# Designing a minibinder against a bacterial metal-sensitive repressor

The site on this bacterial metal-sensitive transcriptional repressor is a mostly helical surface where hydrophobic side chains lie among charged ones. A binder has to cover the nonpolar parts closely without stranding the polar groups beside them. All structures and outcomes here come from computational models, and none has been measured experimentally.

Target sequence: MKHKPKHKLISDPKESKNLILRLKKIEGQIRGIQGMIENEKYCDDVLNQISSVKSALDGVSRGLLKSHIRTCVTERIRGNDSKILEEFMTTVGYILR

Starting binder, a helical protein of 80 residues: LERLWNRLVEAMNQPEKREEARRRFDRDLRREKARGASRSRLETLRDGVEMARDLLRRAGMEERAAIFQDALEIVDEVLA

Mutations are always in the binder. Each variant is made from the running best and compared with it.

## 1. E2Q

E2Q leaves predicted binding about unchanged and is not kept. In binder helix 1, E2 packs against target G93, L96 and R97, forms a salt bridge with R97 and shares a backbone hydrogen bond with L96. Glutamine keeps the packing and backbone bond, but trades the salt bridge for a hydrogen bond to the G93 backbone. Binder D47 also gains a salt bridge with target K66. The charge at position 2 appears dispensable.

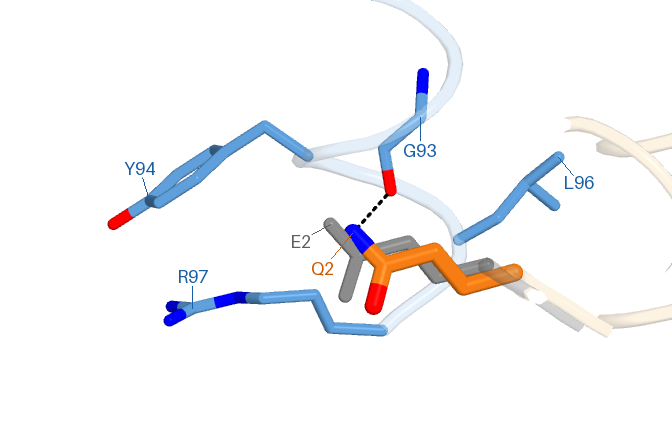
E2Q near target G93, L96 and R97, with the old side chain in gray, the new one in orange and target residues in blue. Dashes in these pictures mark polar contacts in a single prediction; only those that persist from model to model count as bonds in the text.

## 2. M51Q

Predicted affinity decreases with M51Q, so methionine stays. From helix 3, M51 lies against target L65, K66, I69 and F88, whereas glutamine retains only I69 and F88. The two side chains are similar in length, which suggests that a polar amide is a poor substitute for a thioether in this largely hydrophobic patch.

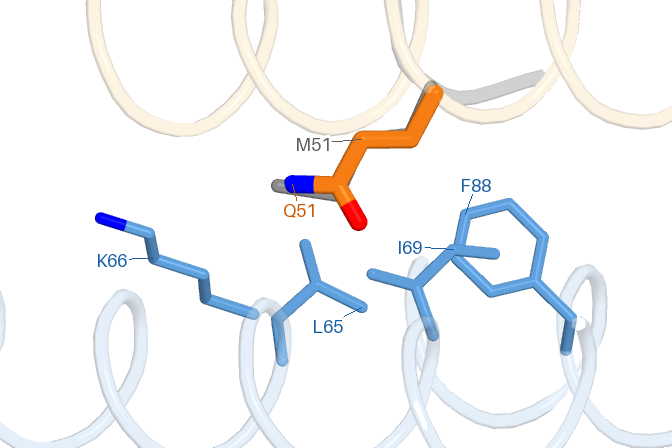
M51Q with target L65, K66, I69 and F88.

## 3. D47L

D47L scores above the starting design and becomes the running best. The helix 3 aspartate forms a salt bridge with target R62. Leucine gives this up and packs against target R62, L65 and K66, while binder S40 and T44 gain hydrogen bonds to R62. Arginine and lysine have long hydrocarbon stems, and covering these, with the R62 hydrogen bonds supplied by neighbors, seems to be worth more than the ion pair.

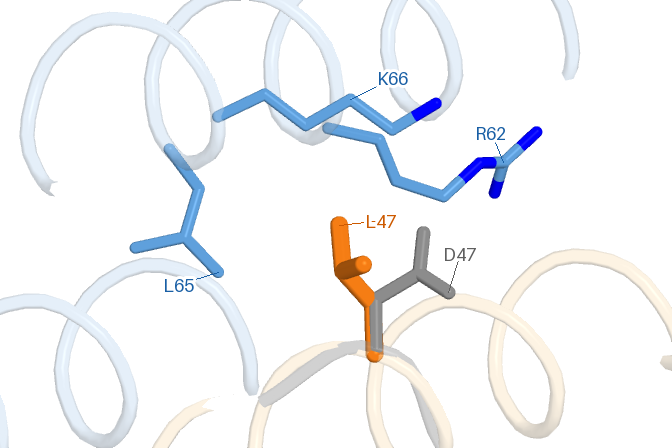
D47L beside target R62, L65 and K66.

## 4. A52G

With A52G, predicted binding is improved, and the mutation joins D47L in the running best. A52, also in helix 3, rests on target M89, while glycine only grazes F88 and M89. Less contact does not itself explain a gain, and glycine usually destabilizes a helix. Possibly the missing methyl group lets the surrounding side chains fit more comfortably.

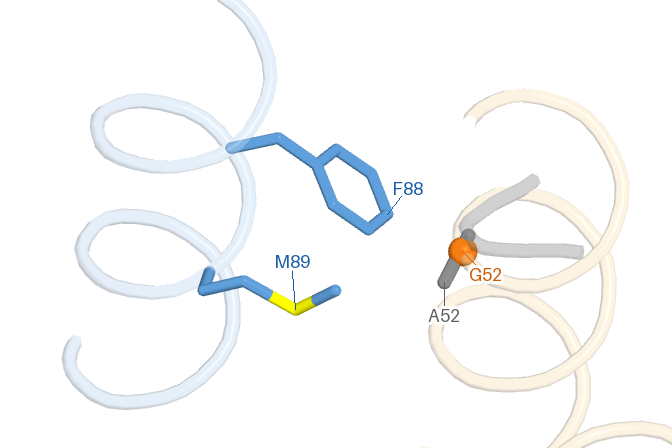
A52G opposite target F88 and M89.

## 5. T44E

T44E scores far below the running best and is dropped. In helix 3, T44 hydrogen bonds to target R62 and packs against R62 and L96. Glutamate might be expected to pair with the arginine, but it makes only marginal contact with target R62, I95 and L96. The backbone hydrogen bond from binder S40 to R62 also disappears. The position probably needs threonine's compact pairing of a hydroxyl and a methyl group.

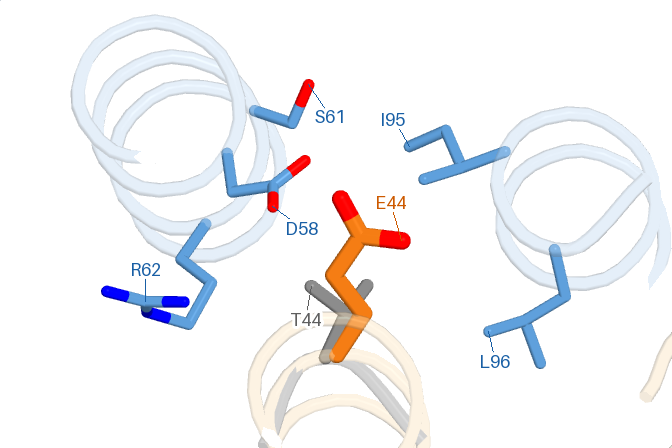
T44E among target D58, R62, I95 and L96.

## 6. G52W

Predicted affinity decreases sharply with G52W, and glycine is retained. Tryptophan packs against target L85, F88 and M89, far more contact than glycine makes. Its neighbors pay for this: binder W5 loses target F88, L56 loses L85 and F68 loses M89. New contacts from binder E2 to target L96 and from S40 to R62 do not compensate. The indole likely crowds out existing packing.

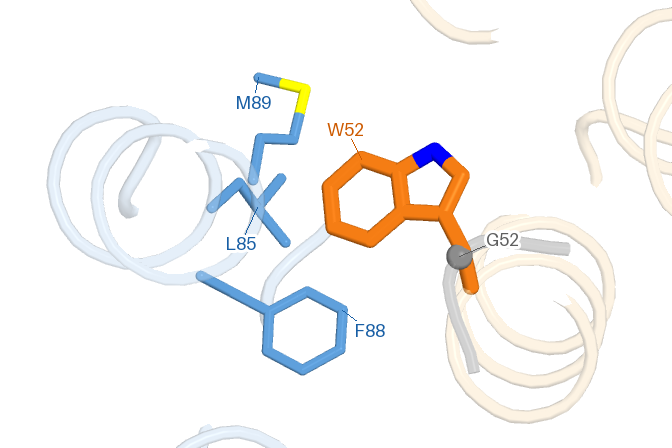
G52W with target L85, F88 and M89.

## 7. R18P

R18P scores about level with the running best and is not adopted. Neither residue makes a lasting target contact from this position in helix 2, although binder L47 loses its contact with target L65. Proline can disrupt a helix, so a neutral result for binding says little about the cost to folding.

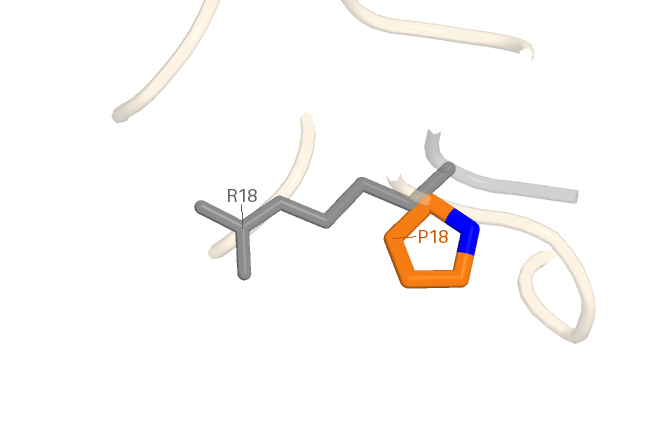
R18P, with no target residue close enough to be drawn.

## 8. G52L

Predicted binding is reduced by G52L, which is set aside. Leucine packs on target F88 and M89, and again binder W5 loses F88 and F68 loses M89. Binder S40 and E43 add contacts with target R62, and binder R58 is no longer near the like-charged target R76, but this is not enough. Glycine outscores alanine, leucine and especially tryptophan here, consistent with a space too tight for a side chain.

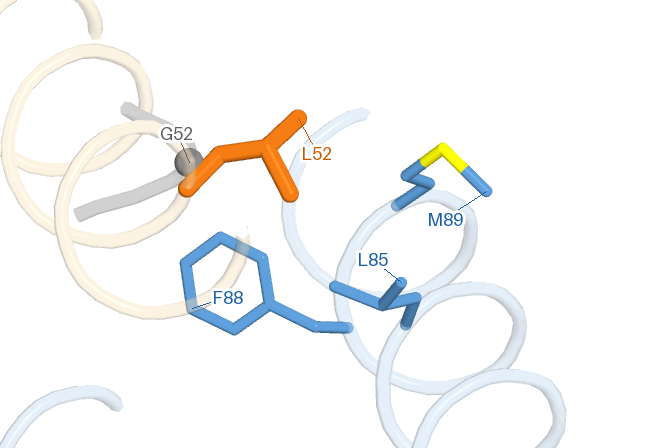
G52L facing target L85, F88 and M89.

## 9. M12E

M12E leaves predicted affinity essentially the same, and the running best stands. M12 in helix 1 packs against target M89, which glutamate hardly reaches. Binder W5, V9 and F68 also cover M89, which may make this contact redundant.

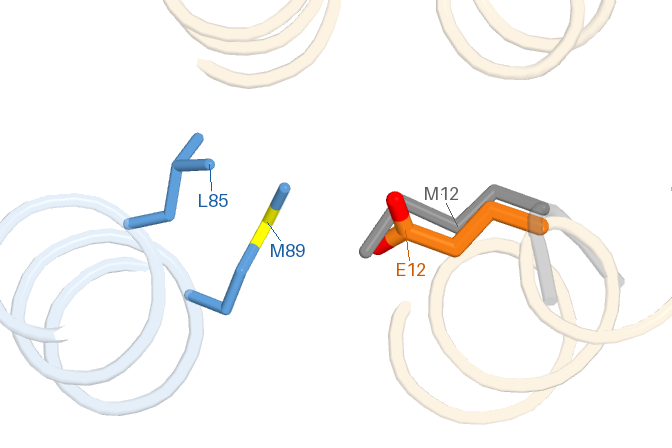
M12E near target L85 and M89.

## 10. F68H

For F68H, predicted binding is about unchanged, so phenylalanine stays. Both rings pack against target M89 from helix 4. A smaller, more polar ring apparently serves equally well.

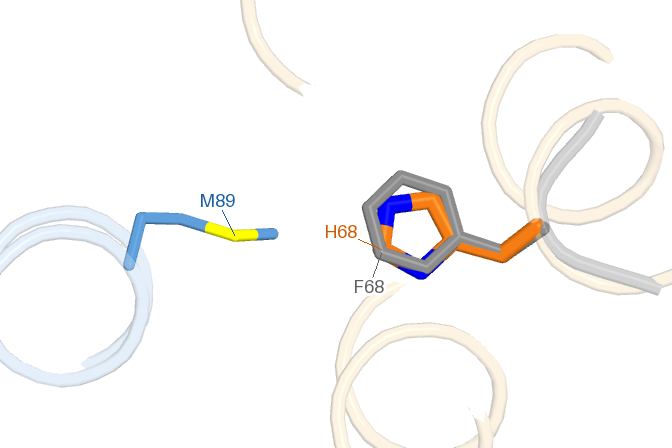
F68H next to target M89.

## 11. L47D

L47D scores below the running best and is discarded. Restoring aspartate brings back the salt bridge with target R62, but removes leucine's packing on R62, L65 and K66, along with the backbone hydrogen bond from binder S40 to R62. The preference seen in variant 3 therefore holds with glycine at position 52.

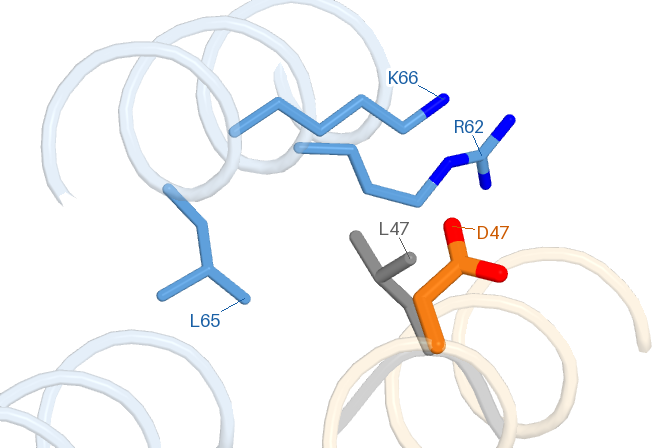
L47D with target R62, L65 and K66.

## 12. L1M + G48W + M51W

L1M + G48W + M51W scores far below the running best and is not kept. Beforehand, L1 at the binder's N terminus packs on target L96, G48 in helix 3 lightly touches target F88 and V92, and M51 covers its hydrophobic patch. The variant has no reliably predicted binding arrangement, so its contacts cannot be read. Crowding by the tryptophans on neighboring helical turns is plausible, but no single mutation can be blamed.

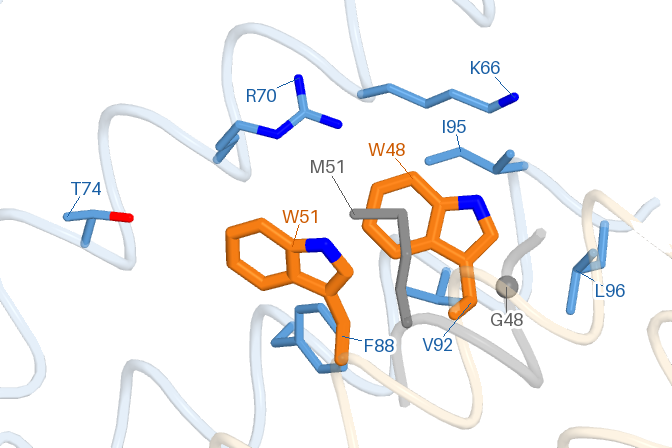
G48W and M51W amid target K66, F88, V92 and L96.

## 13. R41F + E43H + M51V

Predicted binding is greatly reduced by R41F + E43H + M51V, and none of these helix 3 mutations is carried forward. R41 hydrogen bonds to the backbone of target I95, L96 and R97, whereas phenylalanine, lacking side-chain donors, only packs on L96. Histidine at 43 loses the salt bridge with target R62 and finds no stable replacement. The short valine at 51 reaches only target F88. Binder S40 and T44 also lose hydrogen bonds to target D58 or R62. Polar and nonpolar contacts go together, so their shares cannot be separated.

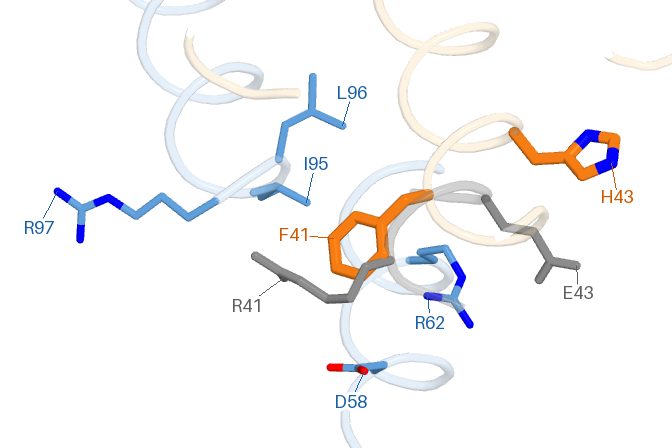
R41F and E43H with target D58, R62, I95, L96 and R97.

## 14. T44H + M51L + F68Y

With T44H + M51L + F68Y, predicted affinity decreases steeply, and the running best is retained. Histidine at 44 packs on target D58, S61, R62 and I95 and hydrogen bonds to S61, giving up threonine's R62 hydrogen bond and L96 packing. Leucine at 51 keeps target L65, I69 and F88 but misses K66, and tyrosine at 68 still touches target M89. Binder E43 gains packing on R62, while S40 loses its backbone bond to R62 and R41 its bond to the I95 backbone. The disturbance around position 44 recalls T44E, though T44H is not tested alone.

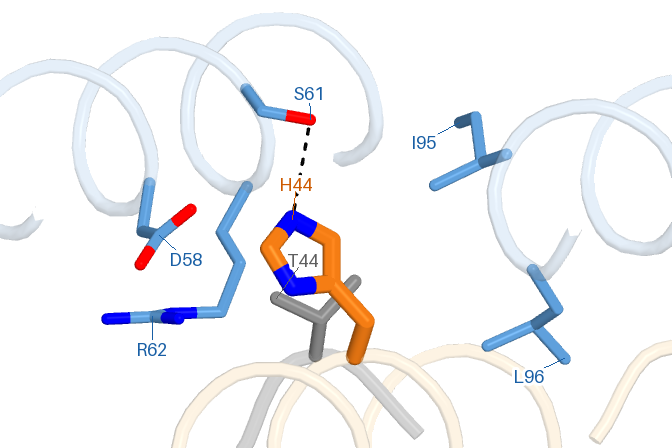
T44H among target D58, S61, R62, I95 and L96.

## 15. E2R + M51E + L55M

E2R + M51E + L55M scores far below the running best and is dropped. Arginine at 2 replaces the salt bridge to target R97 with a nearby like charge. Glutamate at 51 loses target L65 and K66, as glutamine did, and brings a charge against I69 and F88. Methionine at 55, in helix 3, keeps target L85 and F88 but exchanges I69 for C72. Binder S40 and E43 add contacts with target R62, and binder R58 with R76. Repulsion and charge burial are both plausible costs, though neither is isolated.

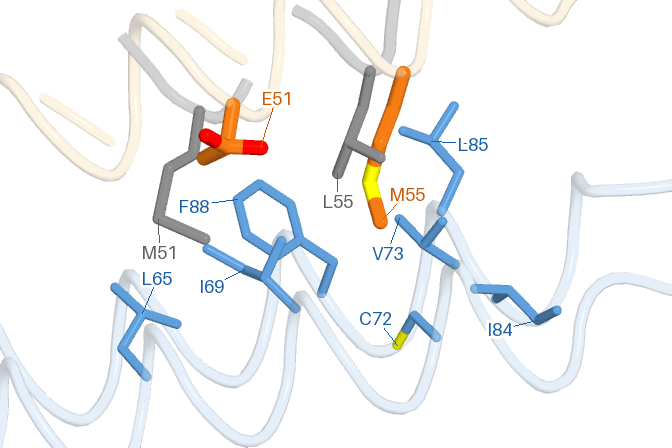
M51E and L55M near target L65, I69, C72, L85 and F88.

## 16. G48I + L55N + A59L

Predicted binding is strongly reduced with G48I + L55N + A59L, which is not adopted. In the running best, G48 lies close to target F88 and V92, L55 packs on target I69, L85 and F88, and A59, further along helix 3, brushes target D81. The model cannot place the variant on the target with confidence. As in variant 12, a larger residue replaces G48, hinting at limited room, but making position 55 polar could also be responsible.

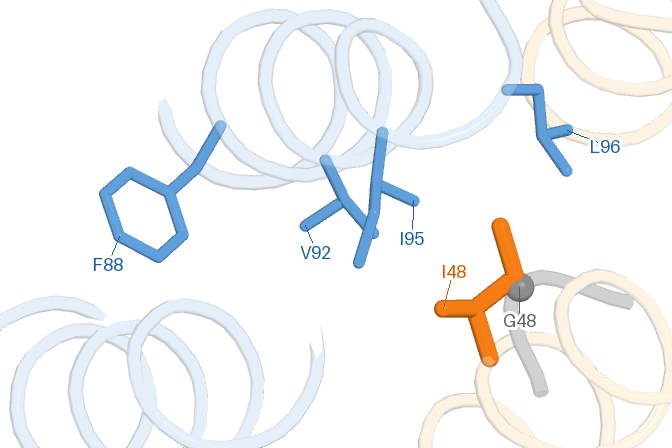
G48I facing target F88, V92, I95 and L96.

## 17. E2Q + A59N + I74V

Predicted affinity increases with E2Q + A59N + I74V, and all three enter the running best. Q2 again trades the salt bridge with target R97 for a hydrogen bond to the G93 backbone. N59 packs against target D81, which alanine scarcely reaches, putting a polar side chain beside a charged one. Position 74 in helix 4 has no persistent target contact before or after, and binder L47 loses target L65. E2Q alone was neutral in the starting design, so A59N is a plausible contributor, but the gain belongs to the combination.

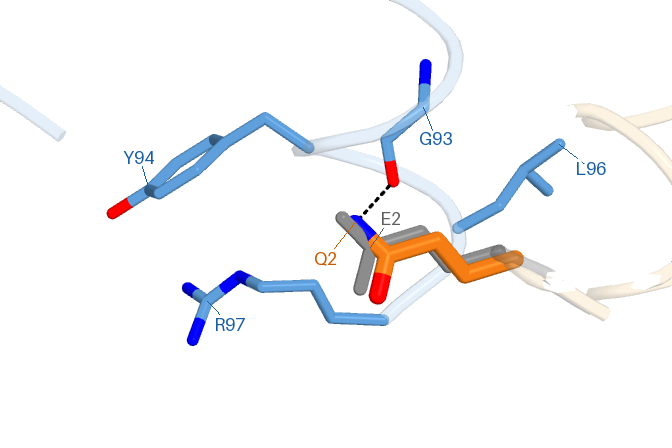
E2Q beside target G93, Y94, L96 and R97.

## The final design

The best design overall is variant 17, carrying E2Q + D47L + A52G + A59N + I74V. It scores far above the start, and its interface is predicted with confidence.

Final sequence: LQRLWNRLVEAMNQPEKREEARRRFDRDLRREKARGASRSRLETLRLGVEMGRDLLRRNGMEERAAIFQDALEVVDEVLA

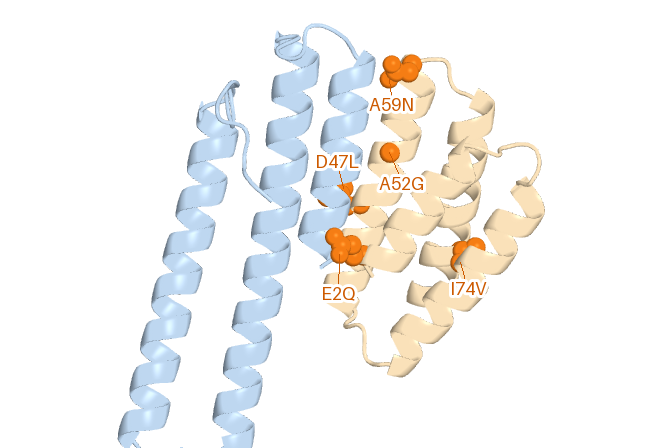
The final complex, with the target in pale blue, the binder in pale orange and side chains that differ from the start as orange spheres.

## What this target wants from a binder

The predictions favor a closely fitted helix 3. Its nonpolar face uses methionine at 51 against target L65, K66, I69 and F88, and leucine at 47 along the stems of target R62 and K66. Binder L55 and L56 extend this packing to target I69, L85 and F88, and W5 from helix 1 covers target F88, M89, V92, G93 and L96, though these three are not tested individually. Position 52 does best as glycine, and the combined variants give weaker support for keeping glycine at 48.

The favored polar network has the compact T44, together with S40 and E43, engaging target R62, while binder R41 hydrogen bonds to the backbone of the target's C-terminal residues. Position 2 accepts glutamate or glutamine, asparagine at 59 suits the edge by target D81, and positions 12, 18 and 68 tolerate the substitutions tried.

The predictions disfavor bulk at 52, a polar side chain at 51 and an acid at 44 or 47, even with target R62 close by. On this surface, an added contact or charge pair is not expected to help if it displaces the packing and hydrogen bonds around it.